The starting design was a 65-residue minibinder whose two helices lay against a helix and neighbouring loops of the target, a fungal-type protein kinase domain-containing protein from Agaricomycetidae (the sequence may be one domain of it).

Target: MLPQPILNQFARIPLNTTIENKYYGVFNKILDRTFNATSDTFTIQPQYPLPQAQTYGVPSIDFVVTYVVAMDEKPIFFLEIKPPGHVGDISSRIAADDQMRVRFRSLYDLTPLPTLHGISAMGPRLAFYCLTKATGNIEPEYVERSRSRITDVVPANRWDSDITTAVGYGRFMQIVNDVRGMVEAL

Starting design: RTAAQDRAFRKDIRNYYGPYEEYARRVRDGDDDDDDDDEENLFYFKYYGELLLMLLQAYRRWRRQ

A model of the two together, with the target as the first chain:
Amino acid sequence: MLPQPILNQFARIPLNTTIENKYYGVFNKILDRTFNATSDTFTIQPQYPLPQAQTYGVPSIDFVVTYVVAMDEKPIFFLEIKPPGHVGDISSRIAADDQMRVRFRSLYDLTPLPTLHGISAMGPRLAFYCLTKATGNIEPEYVERSRSRITDVVPANRWDSDITTAVGYGRFMQIVNDVRGMVEAL
Amino acid sequence: RTAAQDRAFRKDIRNYYGPYEEYARRVRDGDDDDDDDDEENLFYFKYYGELLLMLLQAYRRWRRQ
Repeated sequence: MLPQPILNQFARIPLNTTIENKYYGVFNKILDRTFNATSDTFTIQPQYPLPQAQTYGVPSIDFVVTYVVAMDEKPIFFLEIKPPGHVGDISSRIAADDQMRVRFRSLYDLTPLPTLHGISAMGPRLAFYCLTKATGNIEPEYVERSRSRITDVVPANRWDSDITTAVGYGRFMQIVNDVRGMVEAL
Repeated sequence: RTAAQDRAFRKDIRNYYGPYEEYARRVRDGDDDDDDDDEENLFYFKYYGELLLMLLQAYRRWRRQ
């Protein structure tokens, strides 16, 4: 379980917030406390969001703040943060999936690890992605978007792990421990 | 670099080229007077164009190494 002060910080964020930066502080704290639990090896680096265009009357691609966890300036993990309401919206889930895939490719040649893990967070709810460097494959697999304007190709149940629960925190810690293990094996 | 890695990268590029071309066509054909449809088509044309550009830049950088 997360420490009670962090759970309290999550509880104070309105469930209907449209502003993802309310989650930046709490996730920054979580990443630092977990990756750097035994040493100060890792740097938590906010990255500029992917370019976006705003259009009147159409859902915009939100600016995405990516937290990149780095060792010696080399990325070994990343987290992308979206507001919690995005999980209920098909176009928002597609945008999150697209942005994860572009981030994986932008970090591909920079990561020293055989597996690059990435997490998409919609508020406290997590979806787990990974890139296998040897094959270039990203899991979950891409599902074709073409032909229809908007179809539900990125199901909401992908964000099935709430980090504020014991099970969700446990899944998050499995990723953290896998990353730390790969770093030690270098 | 392996052929499998290159195929996976190019597959991602191809996956976004399809939607990009579809919205490019819709913007060009502009036969609907509904302003919401025109704005939505223009939004997705720019959106997929930007995704594709970022993927192509990442691919070129990876190929140079």

The binder's first helix set Phe9 and Asp12 against target Arg105, and Tyr16 against target Asp98. The second laid Leu51, Met54 and Leu55 along the same target helix, around its Val102, and its Arg61 formed a salt bridge with target Asp109. All structures and effects on binding described here were computed, and none was measured.

## Mutant 1: Y16R/R26M/F43I

Binder Tyr16 hydrogen-bonded to target Asp98, Phe43 rested on target Ala53, Val58, Pro59 and Ile61, and Arg26 had no lasting contact. Computed binding went down sharply, and the starting design remained the current lead. The mutant could not be placed reliably. Arginine may have been repelled by target Arg101 and Arg105, though shrinking Phe43 could also have cost packing.

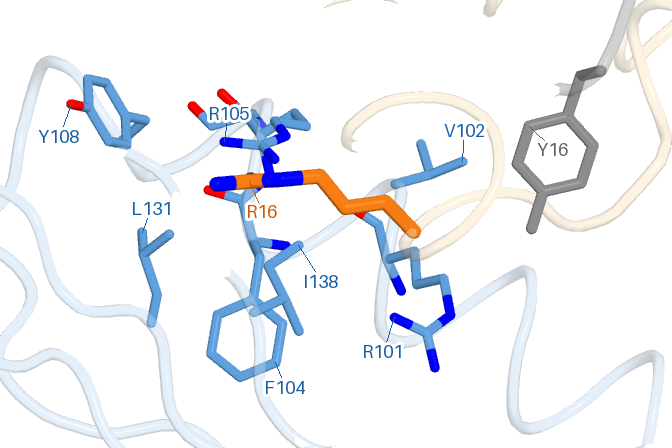
Y16R overlaid on the starting pose near target Arg101, Val102 and Arg105, with the old side chain gray, the new one orange and target residues blue. Throughout, dashed lines are the polar contacts of just the one model drawn; the text counts only contacts that most of the models share.

## Mutant 2: P19K/Y47F/E50Q

In the binder, Pro19 made no regular contact, Tyr47 hydrogen-bonded to target Asp98, and Glu50 lay against target Pro51. The modelled interface improved, and all three mutations were carried forward.

The pose shifted. Lys19 formed a salt bridge with target Asp98 and a hydrogen bond with target Tyr142, Phe47 settled against target Phe63, Ala95 and Gln99, and Gln50 met target Gln52. Lysine plausibly took over as a partner for the aspartate, while the ring, rid of its hydroxyl, found a less polar seat. The separate contributions were not resolved.

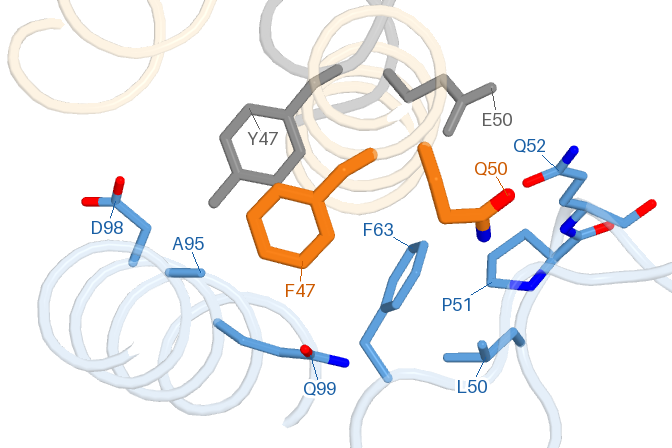
Y47F and E50Q among target Pro51, Gln52, Phe63, Ala95, Asp98 and Gln99.

## Mutant 3: N15M/Y16L/L53M

Binder Asn15 hydrogen-bonded to target Tyr142, Tyr16 touched target Asp98 and Val102, and Leu53 leaned on target Tyr56. The set was predicted to be tolerated, without gain, and was not kept. Met15 lay along target Tyr142 and Glu144, Leu16 still touched target Asp98, and Met53 met target Gln52. The hydrogen bonds from positions 15 and 16 therefore looked dispensable.

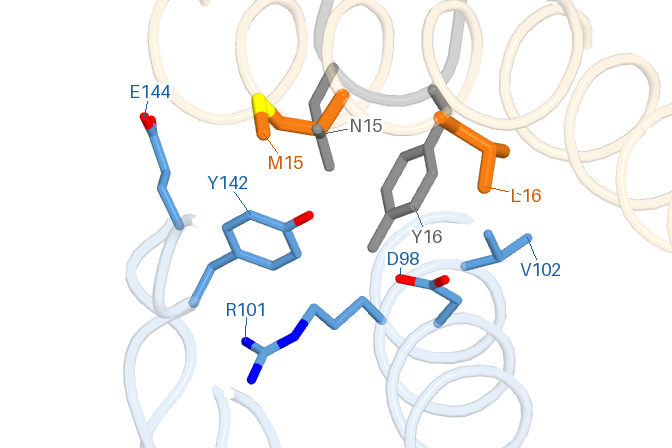
Y16L and N15M beside target Asp98, Val102, Tyr142 and Glu144.

## Mutant 4: Q5V/M54V/R61K

The binder's Gln5 hydrogen-bonded to target Tyr108 and the backbone of target Lys133 and Ala134. Met54 covered target Leu50 and Val102, and Arg61 paired with target Asp109. Computed binding hardly moved, so the current lead stood. Both valines found packing, Val5 on target Tyr108 and Thr135, while Lys61 only grazed the aspartate. Either the lost polar contacts were worth little or the new packing offset them.

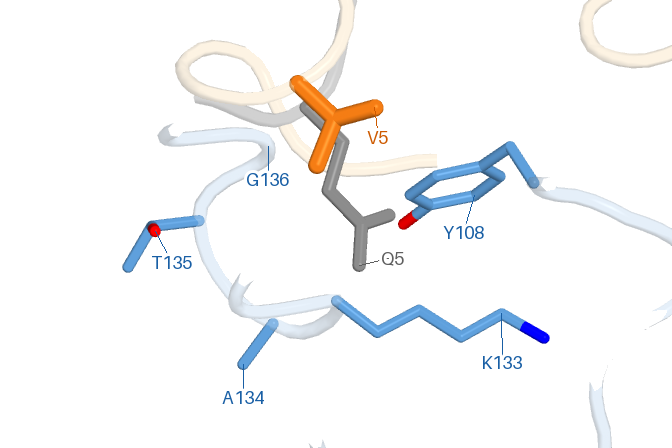
Q5V beside target Tyr108 and the stretch from Lys133 to Gly136.

## Mutant 5: E40N/F47E/L53E

Binder Glu40 brushed target Ser91, Phe47 sat against target Phe63, Ala95 and Gln99, and Leu53 touched target Tyr56. This mutant ranked lower and was dropped. Asn40 had no stable partner, but Glu47 hydrogen-bonded to target Gln99, and Glu53 to the target backbone from Gln54 to Tyr56. Those bonds probably could not repay the cost of stripping water from a carboxylate where a phenyl ring had been.

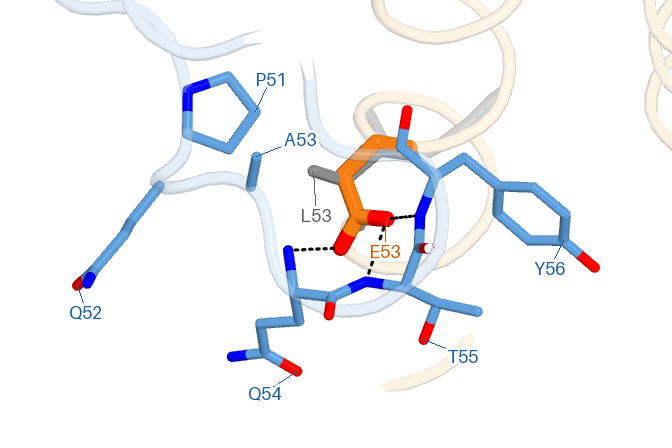
L53E along the target segment from Pro51 to Tyr56.

## Mutant 6: Q5N/Y16E/Q65V

All three binder residues made hydrogen bonds: Gln5 to target Tyr108 and nearby backbone, Tyr16 to target Asp98, and Gln65 to target Asp109. The combination was predicted to be severely damaging and was discarded. No dependable pose emerged. The likeliest culprit was Glu16, which would bring a negative charge up against target Asp98, although the other mutations may have contributed.

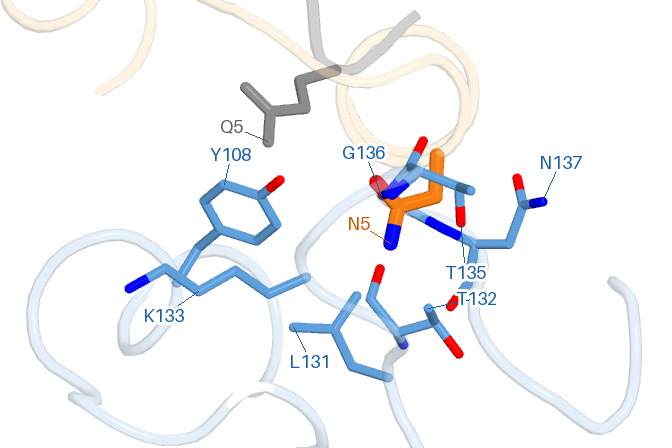
Q5N superimposed on the current lead's pose, near target Tyr108, Lys133 and Thr135.

## Mutant 7: A8Y/Y48R/A58N

Binder Ala8 sat against target Gly136, Tyr48 hydrogen-bonded to target Asp98, and Ala58 skimmed target Arg105 and Ser106. Computed binding fell steeply, leaving the current lead in place. With no trustworthy pose, the contacts offered no explanation. Larger side chains may not have fitted where the alanines were, or the ring of Tyr48 may have been needed.

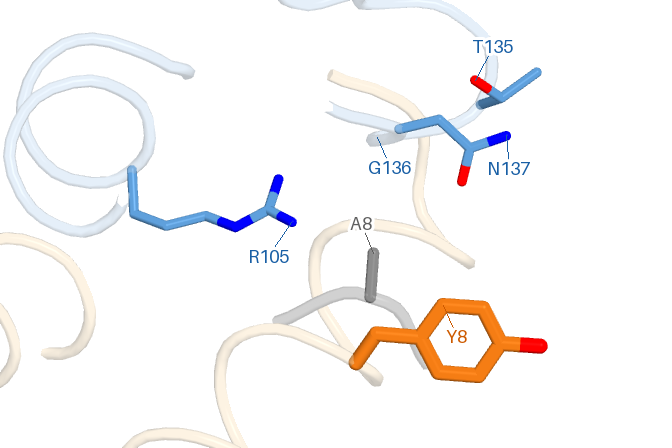
A8Y overlaid on the current lead's pose, near target Arg105, Thr135 and Gly136.

## Mutant 8: N15L/F47Y/L51P

The binder's Asn15 bonded to target Tyr142, Phe47 lay by target Phe63, and Leu51 spanned target Asp98, Gln99 and Val102. The modelled interface deteriorated badly, and the mutant was set aside. Leu15 stayed on the tyrosine, but Tyr47 lost steady contact, Pro51 scarcely reached the valine, and binder Tyr48 let go of the aspartate. Proline lacks the backbone NH that a helix relies on, so it probably distorted the second helix as well as removing central packing.

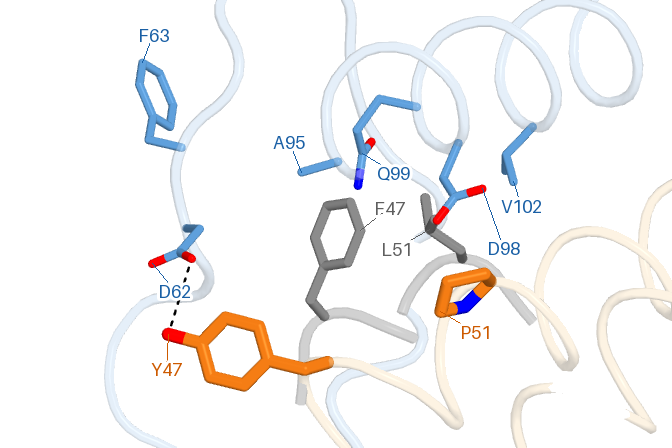
F47Y and L51P facing target Phe63, Ala95, Asp98, Gln99 and Val102.

## Mutant 9: Q5H/N15M/Q57Y

Binder Gln5 and Asn15 hydrogen-bonded to target Tyr108 and Tyr142 respectively, and Gln57 rested on target Pro51. The mutant ranked level with the current lead and was not adopted. His5 lay against target Arg105, Tyr108 and Gly136, Met15 against target Tyr142, and Tyr57 against target Gln52 and Tyr56. Packing again seemed able to stand in for peripheral hydrogen bonds.

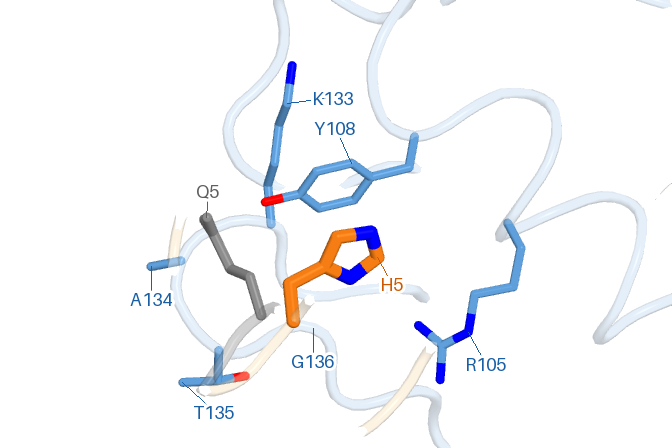
Q5H with target Arg105, Tyr108 and Lys133 to Gly136.

## Mutant 10: Q5F/F47W/Q57I

These mutations replaced binder Gln5 at target Tyr108, Phe47 at target Phe63, Ala95 and Gln99, and Gln57 at target Pro51. The mutant was predicted to bind far more weakly and went no further. Its placement was too uncertain to read contacts from. Tryptophan may have been too bulky for the phenylalanine's seat, but neither of the other mutations could be cleared of blame.

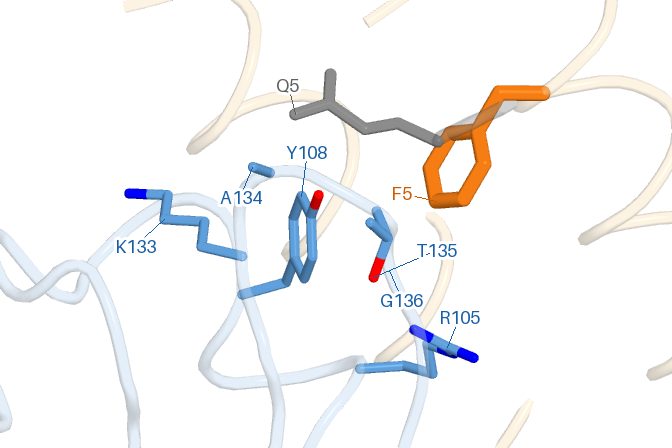
Q5F laid onto the current lead's pose, near target Arg105, Tyr108 and Ala134.

## Mutant 11: K19P/F47Y/Q57E

Binder Lys19, paired with target Asp98, and Phe47, seated by target Phe63, reverted to their starting identities, while Gln57 on target Pro51 became glutamate. Computed binding went down, and the current lead was retained. Pro19 made no lasting contact, Tyr47 traded its packing for the old hydrogen bond to the aspartate, and Glu57 touched target Gln52. Since binder Gln50 was still present, this suggested that the Lys19 and Phe47 pair mattered, although Q57E clouded the comparison.

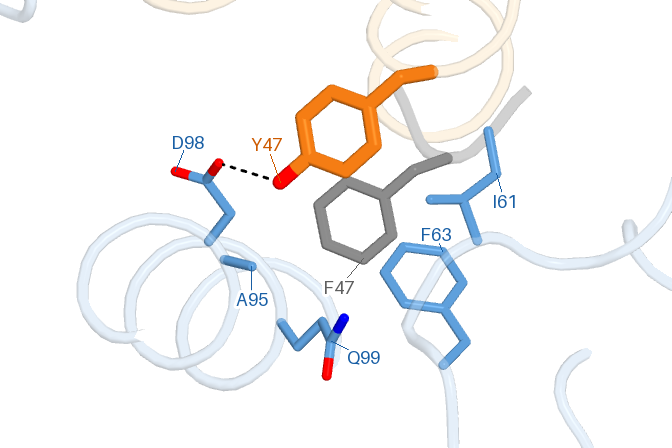
F47Y among target Phe63, Ala95, Asp98 and Gln99.

## Mutant 12: N15Q/L53F/L55W

On the binder, Asn15 bonded to target Tyr142, Leu53 touched target Tyr56, and Leu55 lay against target Arg105. The modelled interface deteriorated, so none of these was kept. Gln15 preserved the hydrogen bond, but Phe53 only brushed target Pro51, and Trp55 made glancing contact with target Val102 and Arg105. The large rings apparently fitted less well than the leucines had.

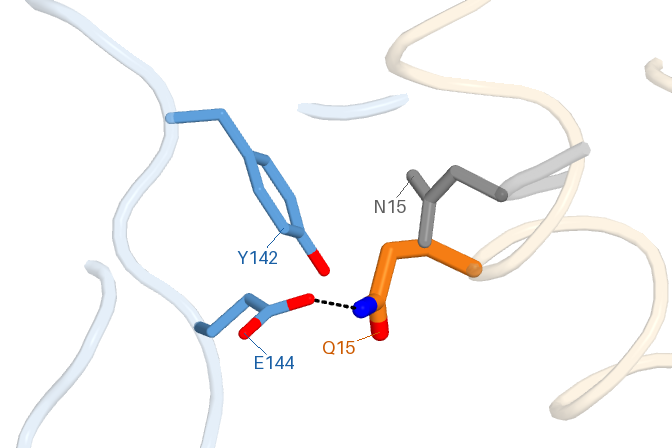
N15Q beside target Tyr142 and Glu144.

## Mutant 13: Y16F/D35S/K46L

Binder Tyr16 hydrogen-bonded to target Asp98, Lys46 touched target Ile61, and Asp35 had no regular target partner. Computed binding was essentially unchanged, as was the current lead. Phe16 kept the packing on target Asp98 and Val102, Leu46 met target Tyr56, and Ser35 stayed free. As with leucine earlier, nonpolar bulk seemed to count for more at position 16 than the hydroxyl did.

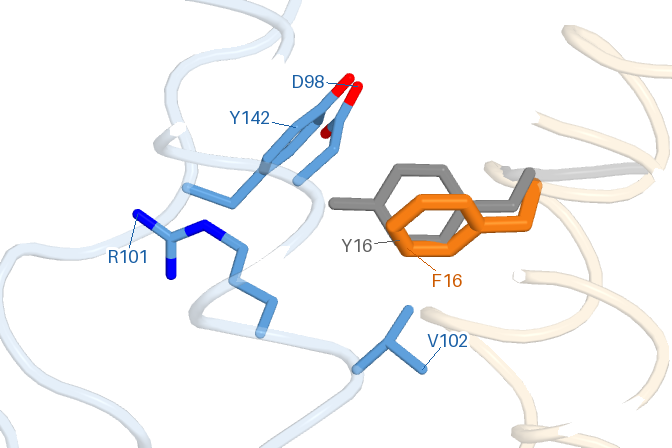
Y16F with target Asp98, Arg101, Val102 and Tyr142.

## Mutant 14: N15I/G30A/M54E

The binder's Asn15 bonded to target Tyr142, Gly30 sat in a loop without steady target contact, and Met54 covered target Leu50 and Val102. Predicted to bind more tightly, this mutant became the current lead.

Glu54 still lay against the valine, and added a salt bridge to target Arg103 and a hydrogen bond to target Ser106. Ile15 rested on the tyrosine, and Ala30 stayed out of contact. Glutamate was the most plausible source of the gain, its methylenes preserving packing while its carboxylate met a complementary charge, but it was never tested alone.

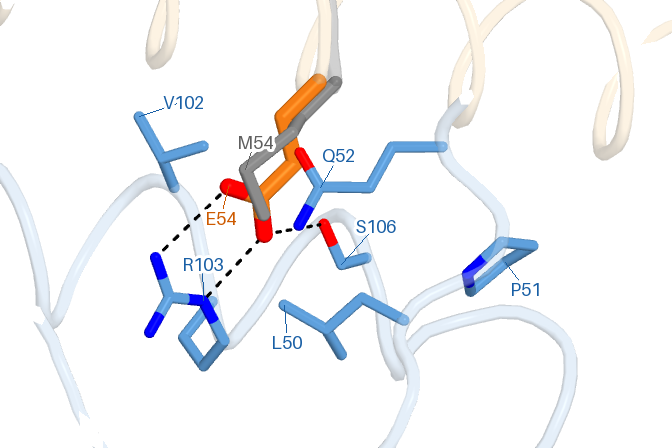
M54E among target Leu50, Val102, Arg103 and Ser106.

## Mutant 15: L51N/L55P/A58S

Binder Leu51 covered target Asp98, Gln99 and Val102, Leu55 touched target Arg105, and Ala58 just reached target Arg105 and Ser106. The mutant ranked far lower and was rejected. No convincing pose was found. Making the central leucine polar and putting a proline one turn later probably spoiled both the nonpolar face and the helix carrying it.

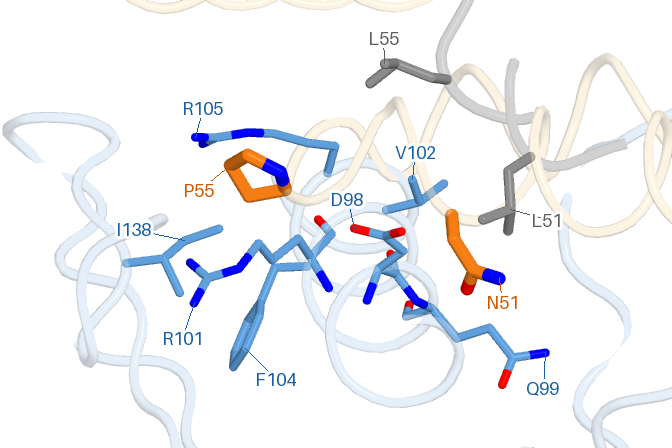
L51N and L55P overlaid on the current lead's pose, opposite target Asp98, Gln99, Val102 and Arg105.

## Mutant 16: Y16K/K46R/A58R

Binder Tyr16 lay on target Asp98 and Val102, Lys46 now had no steady contact, and Ala58 grazed target Arg105 and Ser106. The set was predicted to be highly damaging and was not carried forward. The binder could not be positioned with confidence. Lys16 would put charge where uncharged side chains had packed, and Arg58 might crowd and repel target Arg105.

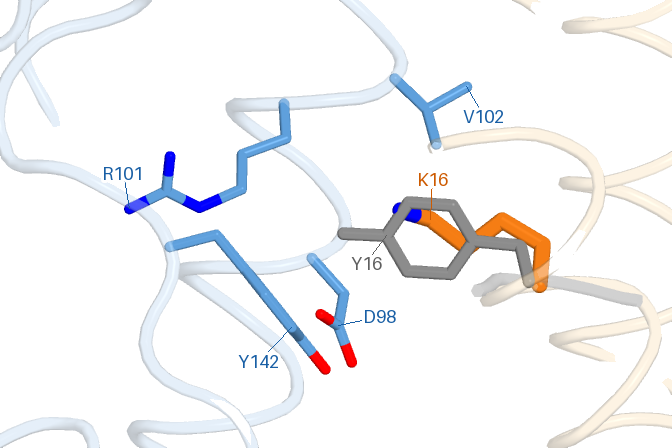
Y16K superimposed on the current lead's pose, near target Asp98, Arg101 and Val102.

## What the predictions favor

The best design was mutant 14, which ranked above the start, had a confidently predicted interface, and carried N15I/P19K/G30A/Y47F/E50Q/M54E.

Final design: RTAAQDRAFRKDIRIYYGKYEEYARRVRDADDDDDDDDEENLFYFKFYGQLLLELLQAYRRWRRQ

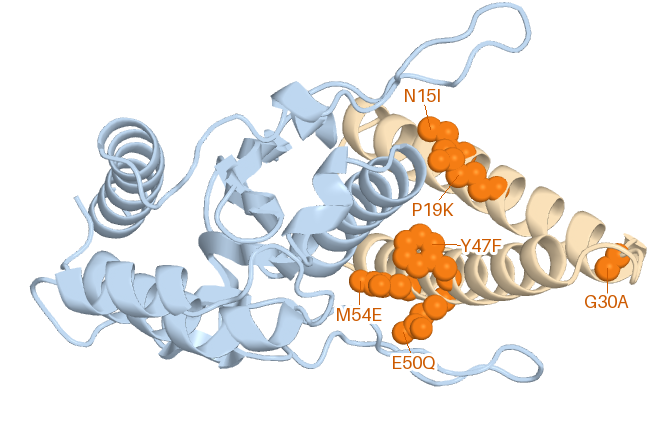
The final complex, with the target pale blue, the binder pale orange and side chains that differ from the start as orange spheres.

The predictions favor an uncharged binder core over the target helix from Ala95 to Arg105: phenylalanine at 47, leucines at 51 and 55, and tyrosine, phenylalanine or leucine at 16. Around it they favor charges with specific partners, notably binder Lys19 for target Asp98 and binder Glu54 for target Arg103. The best model also paired binder Asp12 with target Arg105 and binder Tyr48 with target Asp98. Binder positions 5 and 15 were more permissive, accepting some exchanges of hydrogen bonds for packing.

The predictions disfavor charge of either sign at binder position 16, glutamate, tyrosine or tryptophan at 47, proline at 51 or 55, and larger side chains at 8, 55 or 58. Because every mutation came with two others, these preferences are inferences, firmest where several mutants agreed.